Mutating an antibody Fv against a helical surface of an HxlR family regulator

The surface that the binder covers on this target, an HxlR family transcriptional regulator from Cyanobacteriota, is mostly helical, with a short loop and a little strand. It mixes aliphatic side chains with polar and charged ones. All structures and binding effects described here are predicted by computation, and none has been measured.

The target sequence is: MQLSQSRNLPKKIPASQPTVAHIVEHTLGCKWMLEVLRLIRQGINRPGAMTRATEGLTTKVLNERLVDLVNFGIVEKVAYPEIPPRVEYKLTAFGSRFVEILDMIDDLEEYCQSRL

The starting Fv is: VH: EVQLVESGPALVKPTQTLTLTCSFSGFDLDLEKINASWIRQPPGKALEWLALITELDGIIYITYSSSLKTRLTISKDTSKSQVVLTMTNMDPVDTATYYCARIQPRRLLAYIYPALWGRGTLVTVSS VL: QPVLTQPPSASGTPGQRVTISCSGSSSNSGNIRISWYQQVPGTAPKLLIYGYSKRPSGVPDRFSGSKSATSASLAISGLQSEDEADYYCAAEERNVAYRMVFGGGTKLTVL

Here is the predicted structure of the unmutated complex.
């Protein structure tokens, strides 16, 4: 018996893509990943602005984090045809839901600390 | 229970440097993770954010109001459970009640908001 | 400088519901991290709402917060005379990491 849900999977997520659980594990385990997400959420979404806003975040590390976030489908790269080209990174619909899950984890932590 | 108390001079002359201290005390205080902000309020006017110092995942972040950043320095001294603000070149327009507030850091997406406020200290700048 | 815009004043009679708006706190980027503060004259501000809608312990449930795509709101139901105070919204500044901004404040009068 074949499940109808597998027939409705998005074309952007092939069977070899990491699970959401794996994406969460990687995101929490990489230095600077959460800070890069926070910056993008705040509207600081151009690579130069991100490095200027964050002491210790190099261009090399930032680019690695951005590649991962794009590959996970959390952000999308948007290039504008200017001279020089302007590049921005924005949360996708999946990315916005992903960030909400992280917010809920923080809410649960605060609940635990305030129970007493 | 955490408590915050602002201290510093009540009167400062124009051009002098103001030094304000926020002292933290109470149960469950993590001295290495003291996170604070300074906010001021001129008499009869709105709250104005000045500066913050916060530590997230072992990294210290310091930010200042864009209009005042050349005059402000914030630091913390964990051995004394204190956060210190200095403001140079004081002017009568800087007369205000100065508040410190504890920042409530979130671990994952590190958003910040002033949570617990001190009682404030009035600083008058006059010749 | 970026600002959070609040009405300078609001009023209501006891028992009514009053809403105070805070504009410029949201954009197409999604999640808004608004906090609200009550300041009774002569006292320090007190946290009422964080995370746009969360109440800390000790804040009555007649205080509630909400957001839309372009603004945030504080609602006070069952208005009481002791609710007469100044109310401020605050958020992190857009496009600048770890900088805060306050709204201009709303003076609430209970008639």
């Amino acid at each position: 018996m074949q499940l109808s849900q597998s027939r409705n999977l998005p074309k952007k997520i092939p069977a070899s893509q990491p699970t959401v659980a794996h994406i969460v594990e990687h995101t929490l385990g990489c230095k600077w990943m959460l800070e890069v997400l926070r910056l993008i959420r705040q509207g600081i979404n151009r690579p130069g602005a991100m490095t200027r806003a964050t002491e210790g975040l190099t261009t090399k590390v930032l680019n690695e984090r951005l590649v991962d976030l794009v590959n996970f489908g959390i952000v999308e790269k948007v290039a504008y045809p200017e001279i020089p080209p302007r590049v921005e990174y924005k949360l996708t619909a999946f990315g916005s839901r992903f960030v909400e899950i992280l917010d809920m984890i923080d809410d649960l932590e605060e609940y635990c600390q305030s129970r007493l | 229970e955490v408590q915050l108390v602002e201290s510093g001079p009540a009167l400062v002359k124009p051009t002098q440097t103001l030094t304000l201290t926020c002292s933290f005390s109470g149960f469950d205080l993590d001295l290495e993770k003291i996170n604070a902000s300074w906010i001021r309020q001129p008499p009869g006017k709105a709250l104005e954010w000045l500066a913050l110092i916060t530590e997230l995942d072992g990294i210290i972040y310091i930010t200042y109001s864009s209009s005042l950043k050349t005059r402000l320095t914030i630091s913390k001294d964990t051995s004394k459970s204190q956060v210190v603000l200095t403001m140079t070149n004081m002017d009568p327009v800087d007369t205000a009640t100065y508040y410190c507030a504890r920042i409530q850091p979130r671990r994952l997406l590190a958003y910040i908001y002033p949570a617990l406020w001190g009682r404030g200290t009035l600083v008058t700048v006059s010749s | 400088q970026p600002v959070l815009t609040q009405p300078p004043s609001a009023s209501g009679t006891p028992g009514q519901r009053v809403t105070i708006s805070c504009s410029g706190s949201s954009s197409n980027s999604g999640n808004i991290r608004i906090s609200w503060y009550q300041q009774v004259p002569g006292t320090a501000p007190k946290l009422l709402i964080y995370g746009y809608s969360k109440r800390p312990s000790g804040v009555p449930d007649r205080f509630s917060g909400s957001k839309s795509a372009t603004s945030a709101s504080l609602a006070i139901s069952g208005l009481q005379s002791e609710d007469e105070a100044d109310y401020y919204c605050a958020a992190e500044e857009r496009n600048v990491a770890y900088r805060m901004v306050f709204g201009g404040g709303t003076k609430l009068t209970v008639l």

Binder residues carry the prefix HC or LC, for heavy or light chain, and are numbered sequentially along each chain; unprefixed residues belong to the target. Each variant is made from, and compared with, the best design so far, called the parent. The first parent is the starting Fv, which cannot be placed on the target with confidence.

HC Q104T, in CDR-H3, ranks about the same as the parent. The mutation exchanges a flexible amide for a short, branched alcohol, but neither design has a reliable pose, so there are no contacts to interpret.

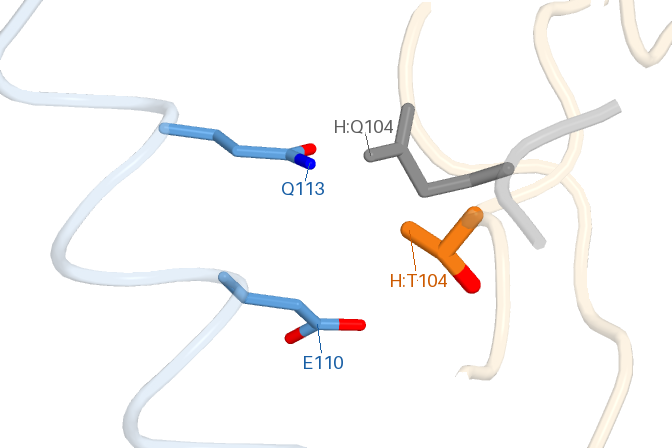
HC Q104T with target E110 and Q113; in the close-ups, the old side chain is gray, the new one orange and target residues blue. Throughout, dashed lines are the polar contacts of just the one model drawn; the description keeps to bonds found in a majority of the models.

HC L109W, in the same loop, leaves predicted binding essentially unchanged. Tryptophan offers more nonpolar surface than leucine, yet the placement of the Fv stays uncertain, and the starting design remains the parent.

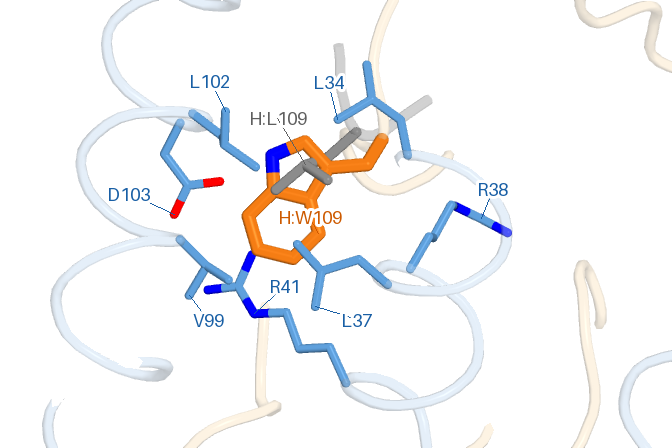
HC L109W with target residues including R38, R41, V99, L102 and D103.

LC R33Y, in CDR-L1, brings a large predicted gain. The Fv now adopts a defined pose, with the tyrosine resting against target R41. An aromatic ring can lie along an arginine side chain, whereas a second arginine would bring positive charges together. Relief of that repulsion is a plausible explanation, although the parent offers no dependable geometry against which to check it. This variant becomes the parent.

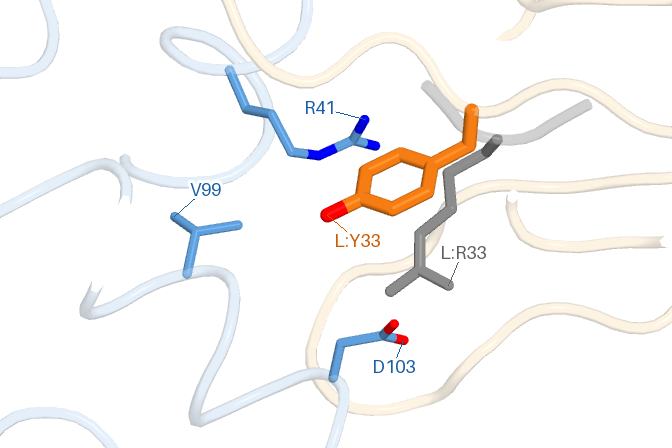
LC R33Y with target R41, V99 and D103.

With HC Y111R, in CDR-H3, predicted binding is far weaker. The tyrosine lies against target D103 and hydrogen bonds to it. Arginine might seem a good partner for that aspartate, but it ends up near the positive charge of R41. HC R106 also loses its salt bridge to D103, and HC L109 and HC L56 lose packing, which a new hydrogen bond from LC Y98 to E35 does not offset. Repulsion and the disruption around D103 probably both contribute.

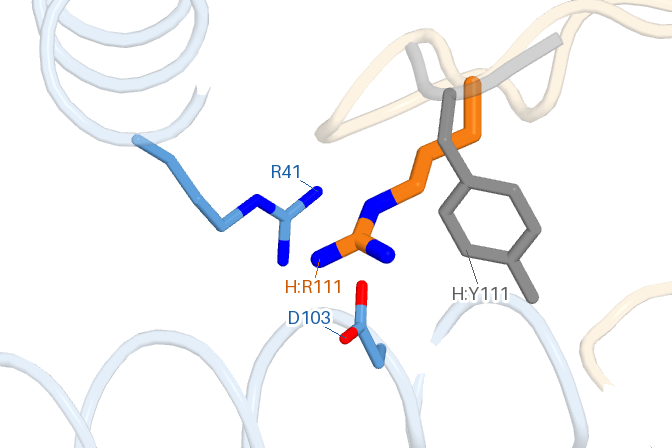
HC Y111R with target R41 and D103.

The CDR-H3 pair HC R107K/L109T ranks higher than the parent. Where HC R107 has a backbone hydrogen bond with target R38, the lysine has one with D106 and adds a salt bridge to E109. The threonine gives up the leucine's contact with V99 but still sits against L102 and D103, and its hydroxyl allows a further hydrogen bond to D106. HC L108 gains packing against L34, while LC Y33 loses its contact with R41 and HC L56 its contact with R38. A better polar fit to the acidic helix may explain the result, though neither mutation can be credited alone. Both are carried forward.

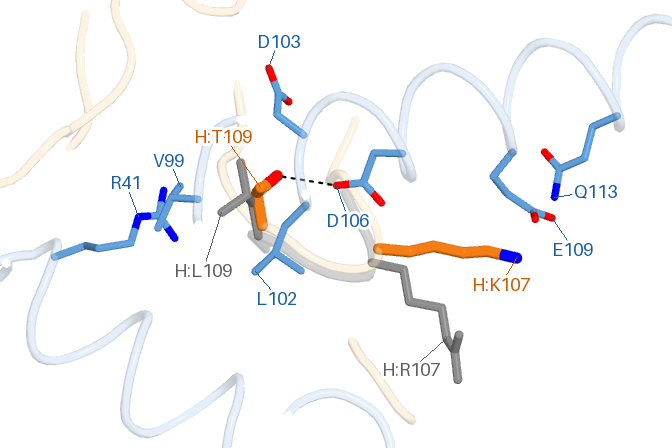
HC R107K/L109T with target residues including R41, L102, D103, D106 and E109.

HC L108I makes no appreciable difference to the ranking. Isoleucine reaches the same target residues as leucine, L28, L34, L102, I105 and D106, and preserves the backbone hydrogen bond with D106. This largely hydrophobic pocket appears to accept either branching pattern. The parent keeps its leucine.

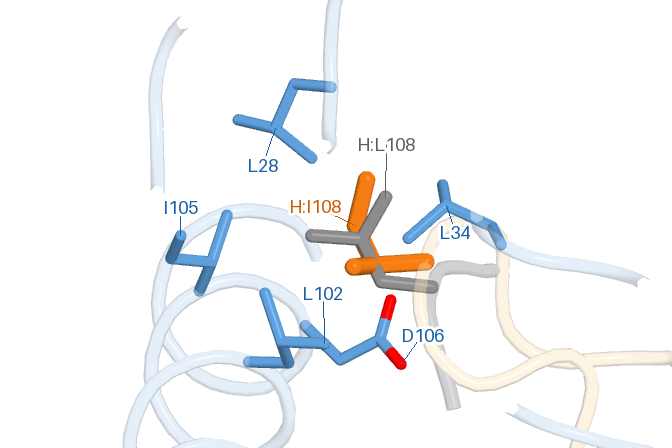
HC L108I among target L28, L34, L102, I105 and D106.

LC E93S/A97E, in CDR-L3, gives a predicted loss. In the parent, LC E93 only grazes target Q42, and LC A97 just reaches R38 and I44; neither replacement holds a lasting contact. The pose shifts, and despite new packing by HC Y61, HC T109 and HC Y111, HC L108 loses its hold on L28, L34 and L102. Withdrawal from that pocket is a likely cause, but which mutation provokes it is unresolved.

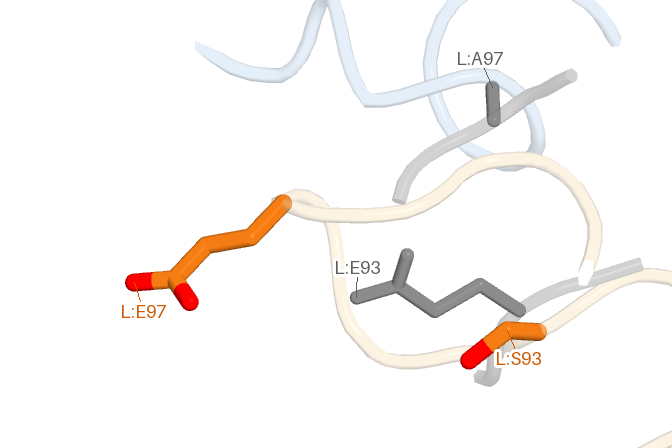
LC E93S/A97E, with the old binder laid onto the new pose and no target residue near enough to draw.

For LC A97L, predicted binding is stronger. Where alanine makes only marginal contact, leucine settles against target R38, L39, Q42 and I44. HC Y61 gains a hydrogen bond to R38 and LC E93 a backbone one with Q42, while LC E92 loses its bond to Q42 and LC Y98 its packing against R38. The longer nonpolar side chain probably suits the patch formed by L39, I44 and the carbon stems of their polar neighbours, which would also fit the failure of glutamate to engage there. LC A97L joins the parent.

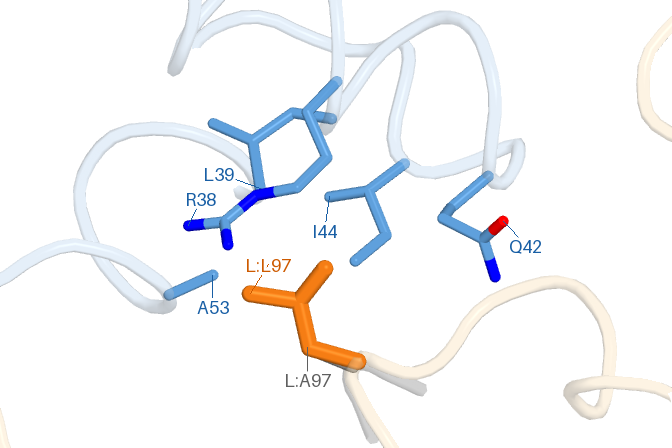
LC A97L with target R38, L39, Q42, I44 and A53.

The variant HC L108N/LC G30S ranks lower. Asparagine adds a hydrogen bond to target D106 but no longer reaches L28, L34 or I105, and HC Y111 loses its bond to D103. The CDR-L1 mutation merely trades a glancing contact with L91 for one with S96. A polar side chain in the hydrophobic pocket is the likelier cause, although the mutations are not separated.

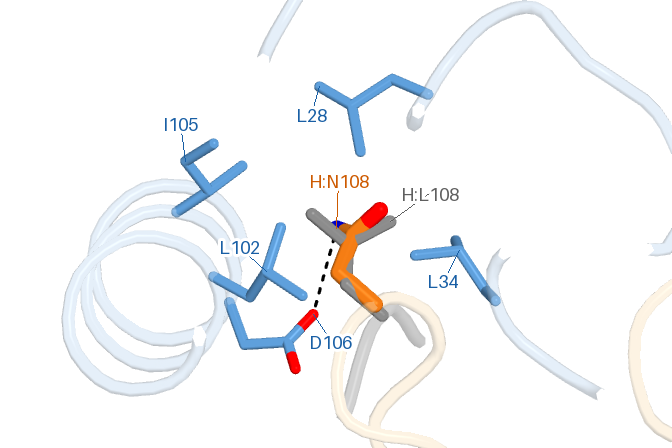
HC L108N with target L28, L34, L102, I105 and D106.

LC R94S, in CDR-L3, yields neither a clear predicted gain nor a loss. The arginine hydrogen bonds to the backbone of target R41 and lies against Q42, whereas serine only brushes Q42. The bond from HC Y61 to R38 also disappears. The contacts do not explain why these losses cost so little.

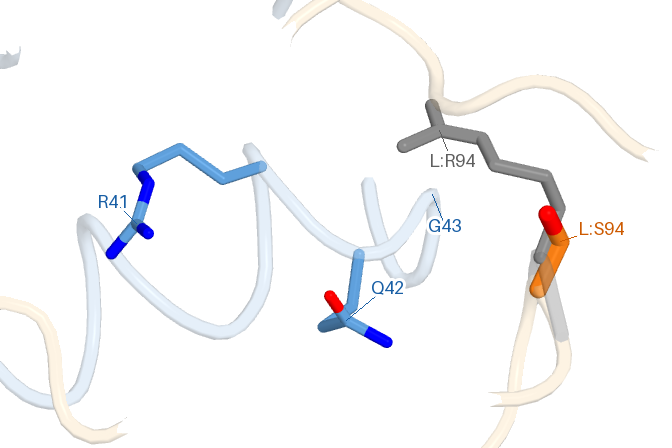
LC R94S with target R41, Q42 and G43.

HC I59R, in CDR-H2, ranks level with the parent. Neither side chain engages the target consistently, which is presumably why so large a chemical change has so little effect.

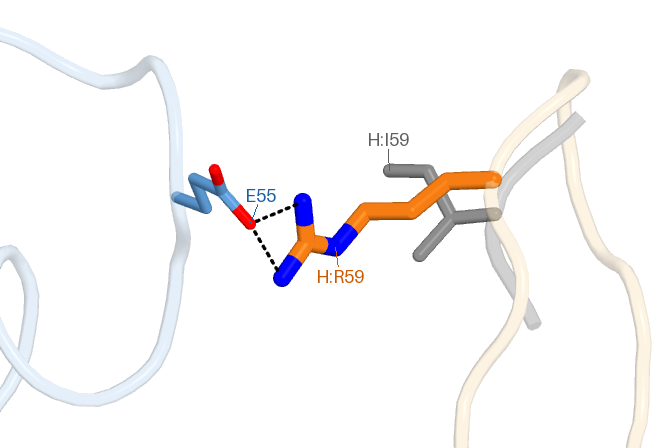
HC I59R with target E55.

After LC I32L, in CDR-L1, predicted binding is much as before. The exchange is between isomers, and neither maintains contact with the target, so the position seems to contribute little directly.

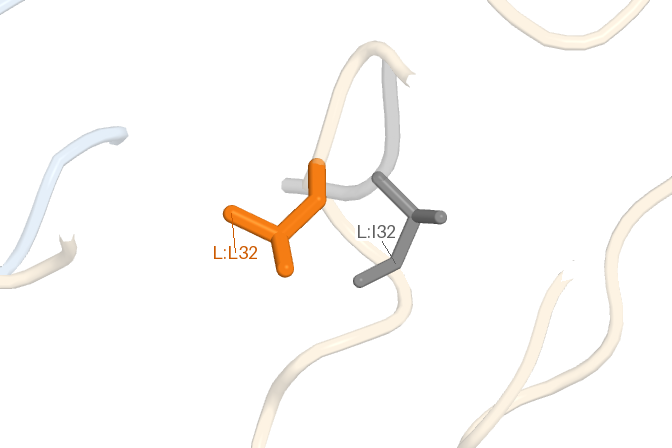
LC I32L, with no target residue close enough to be shown.

LC V96A, in CDR-L3, leaves the ranking about where it is. Both residues make a backbone hydrogen bond with target Q42, an interaction that apparently has no need of valine's extra bulk.

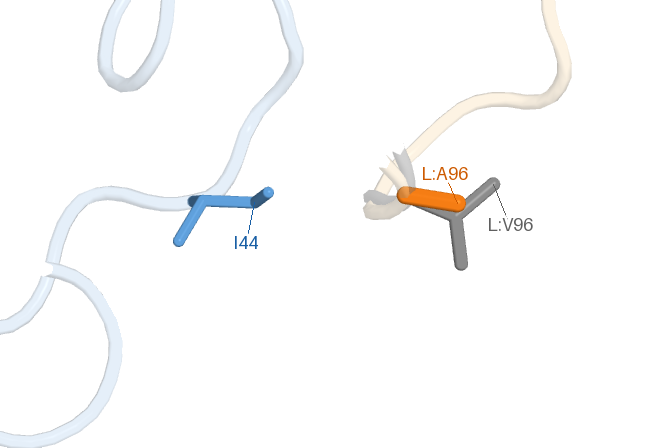
LC V96A with target I44.

HC D57I, in CDR-H2, is predicted to be roughly neutral. The aspartate lies near another negative charge, target E35. Isoleucine removes that pairing without forming a stable contact of its own, and LC Y98 regains packing against R38. The repulsion may be mild to begin with, and the parent is retained.

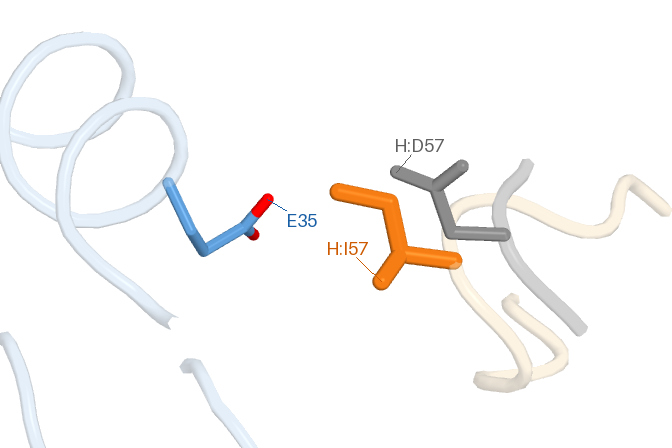
HC D57I with target E35.

HC A110G/LC Y98F ranks alongside the parent. Glycine lacks the methyl group that rests on target R38, and phenylalanine lacks the hydroxyl that hydrogen bonds to it. R38 also loses HC Y61, but acquires packing from HC L56 and a salt bridge from HC D57. Meanwhile HC R106 moves its hydrogen bond from the backbone of D106 to that of D103, and HC L108 loses contact with L34. These exchanges may roughly cancel, and neither mutation is kept.

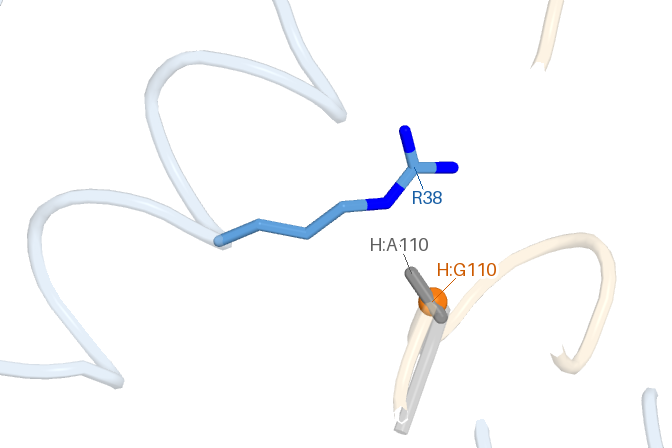
HC A110G, from the paired variant, with target R38.

HC L108K, in CDR-H3, causes a large predicted loss. Lysine still touches target L28, L34, L102 and D106 and keeps the backbone hydrogen bond, but gives up the leucine's contact with I105. Elsewhere, hydrogen bonds from HC Y61 to R38, HC R106 to the D106 backbone and LC Y50 to E110 disappear, while LC E92 regains its bond to Q42. Since most of the pocket contacts survive, the main cost is probably that of placing a charge among nonpolar side chains. This agrees with the tolerance for isoleucine and the lower rank of the asparagine variant.

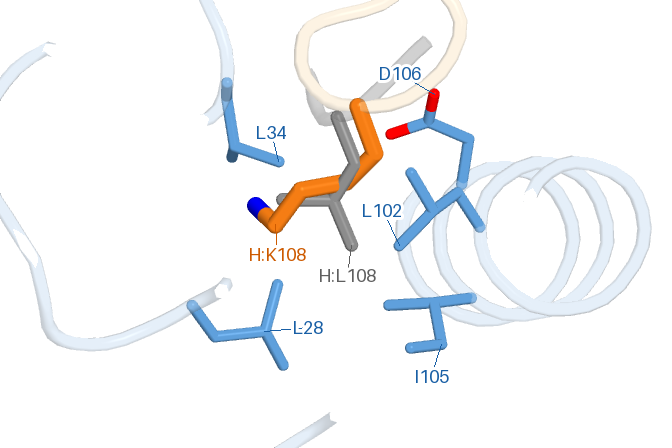
HC L108K with target L28, L34, L102, I105 and D106.

HC A110G alone produces no clear change in predicted binding. Its contact with target R38 again becomes faint, and the heavy chain rearranges as it does when LC Y98F is also present. The glycine therefore appears sufficient to cause those changes, and the hydroxyl of LC Y98 seems to matter little in this background. The parent stands.

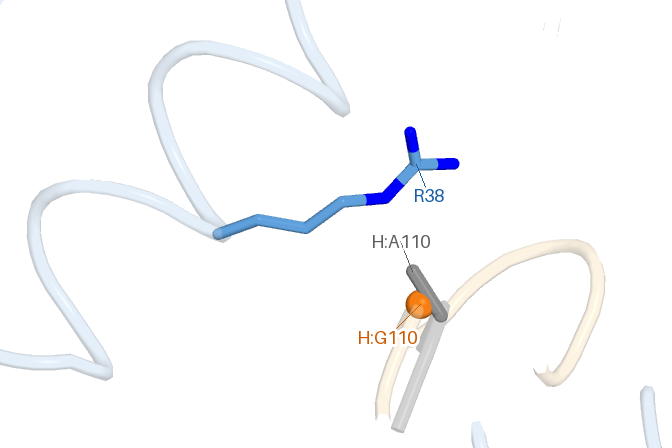
HC A110G with target R38.

The best design overall combines LC R33Y, HC R107K/L109T and LC A97L. It ranks far higher than the starting Fv, and its interface is predicted with confidence.

Its sequence is: VH: EVQLVESGPALVKPTQTLTLTCSFSGFDLDLEKINASWIRQPPGKALEWLALITELDGIIYITYSSSLKTRLTISKDTSKSQVVLTMTNMDPVDTATYYCARIQPRKLTAYIYPALWGRGTLVTVSS VL: QPVLTQPPSASGTPGQRVTISCSGSSSNSGNIYISWYQQVPGTAPKLLIYGYSKRPSGVPDRFSGSKSATSASLAISGLQSEDEADYYCAAEERNVLYRMVFGGGTKLTVL

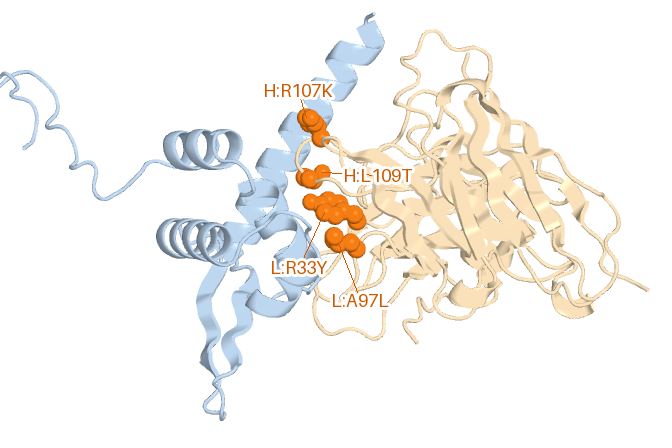
The final complex, with the target in pale blue, the binder in pale orange and the side chains that differ from the start as orange spheres.

The predictions favor a binder with two aliphatic anchors. HC 108 calls for leucine or isoleucine in the pocket of target L28, L34, L102 and I105, and LC 97 is best served, among the residues tried, by leucine against L39 and I44. Around these anchors, the favored side chains complement the acidic helix. HC R106 forms salt bridges with D103, D107 and E110, supported by LC K54, although neither is tested by mutation. Tyrosine at HC 111 hydrogen bonds to D103, and lysine at HC 107 and threonine at HC 109, favored as a pair, engage D106. At LC 33, tyrosine is strongly preferred to arginine, even though its contact with R41 does not persist in the final design.

The predictions argue against polar or charged residues at HC 108, against arginine near target R41 at HC 111 or LC 33, and, less certainly, against glutamate at LC 97. The substitutions tried at HC 57, 59 and 110 and at LC 32, 94, 96 and 98 have little effect on predicted binding, so these positions appear to leave the most room for variation.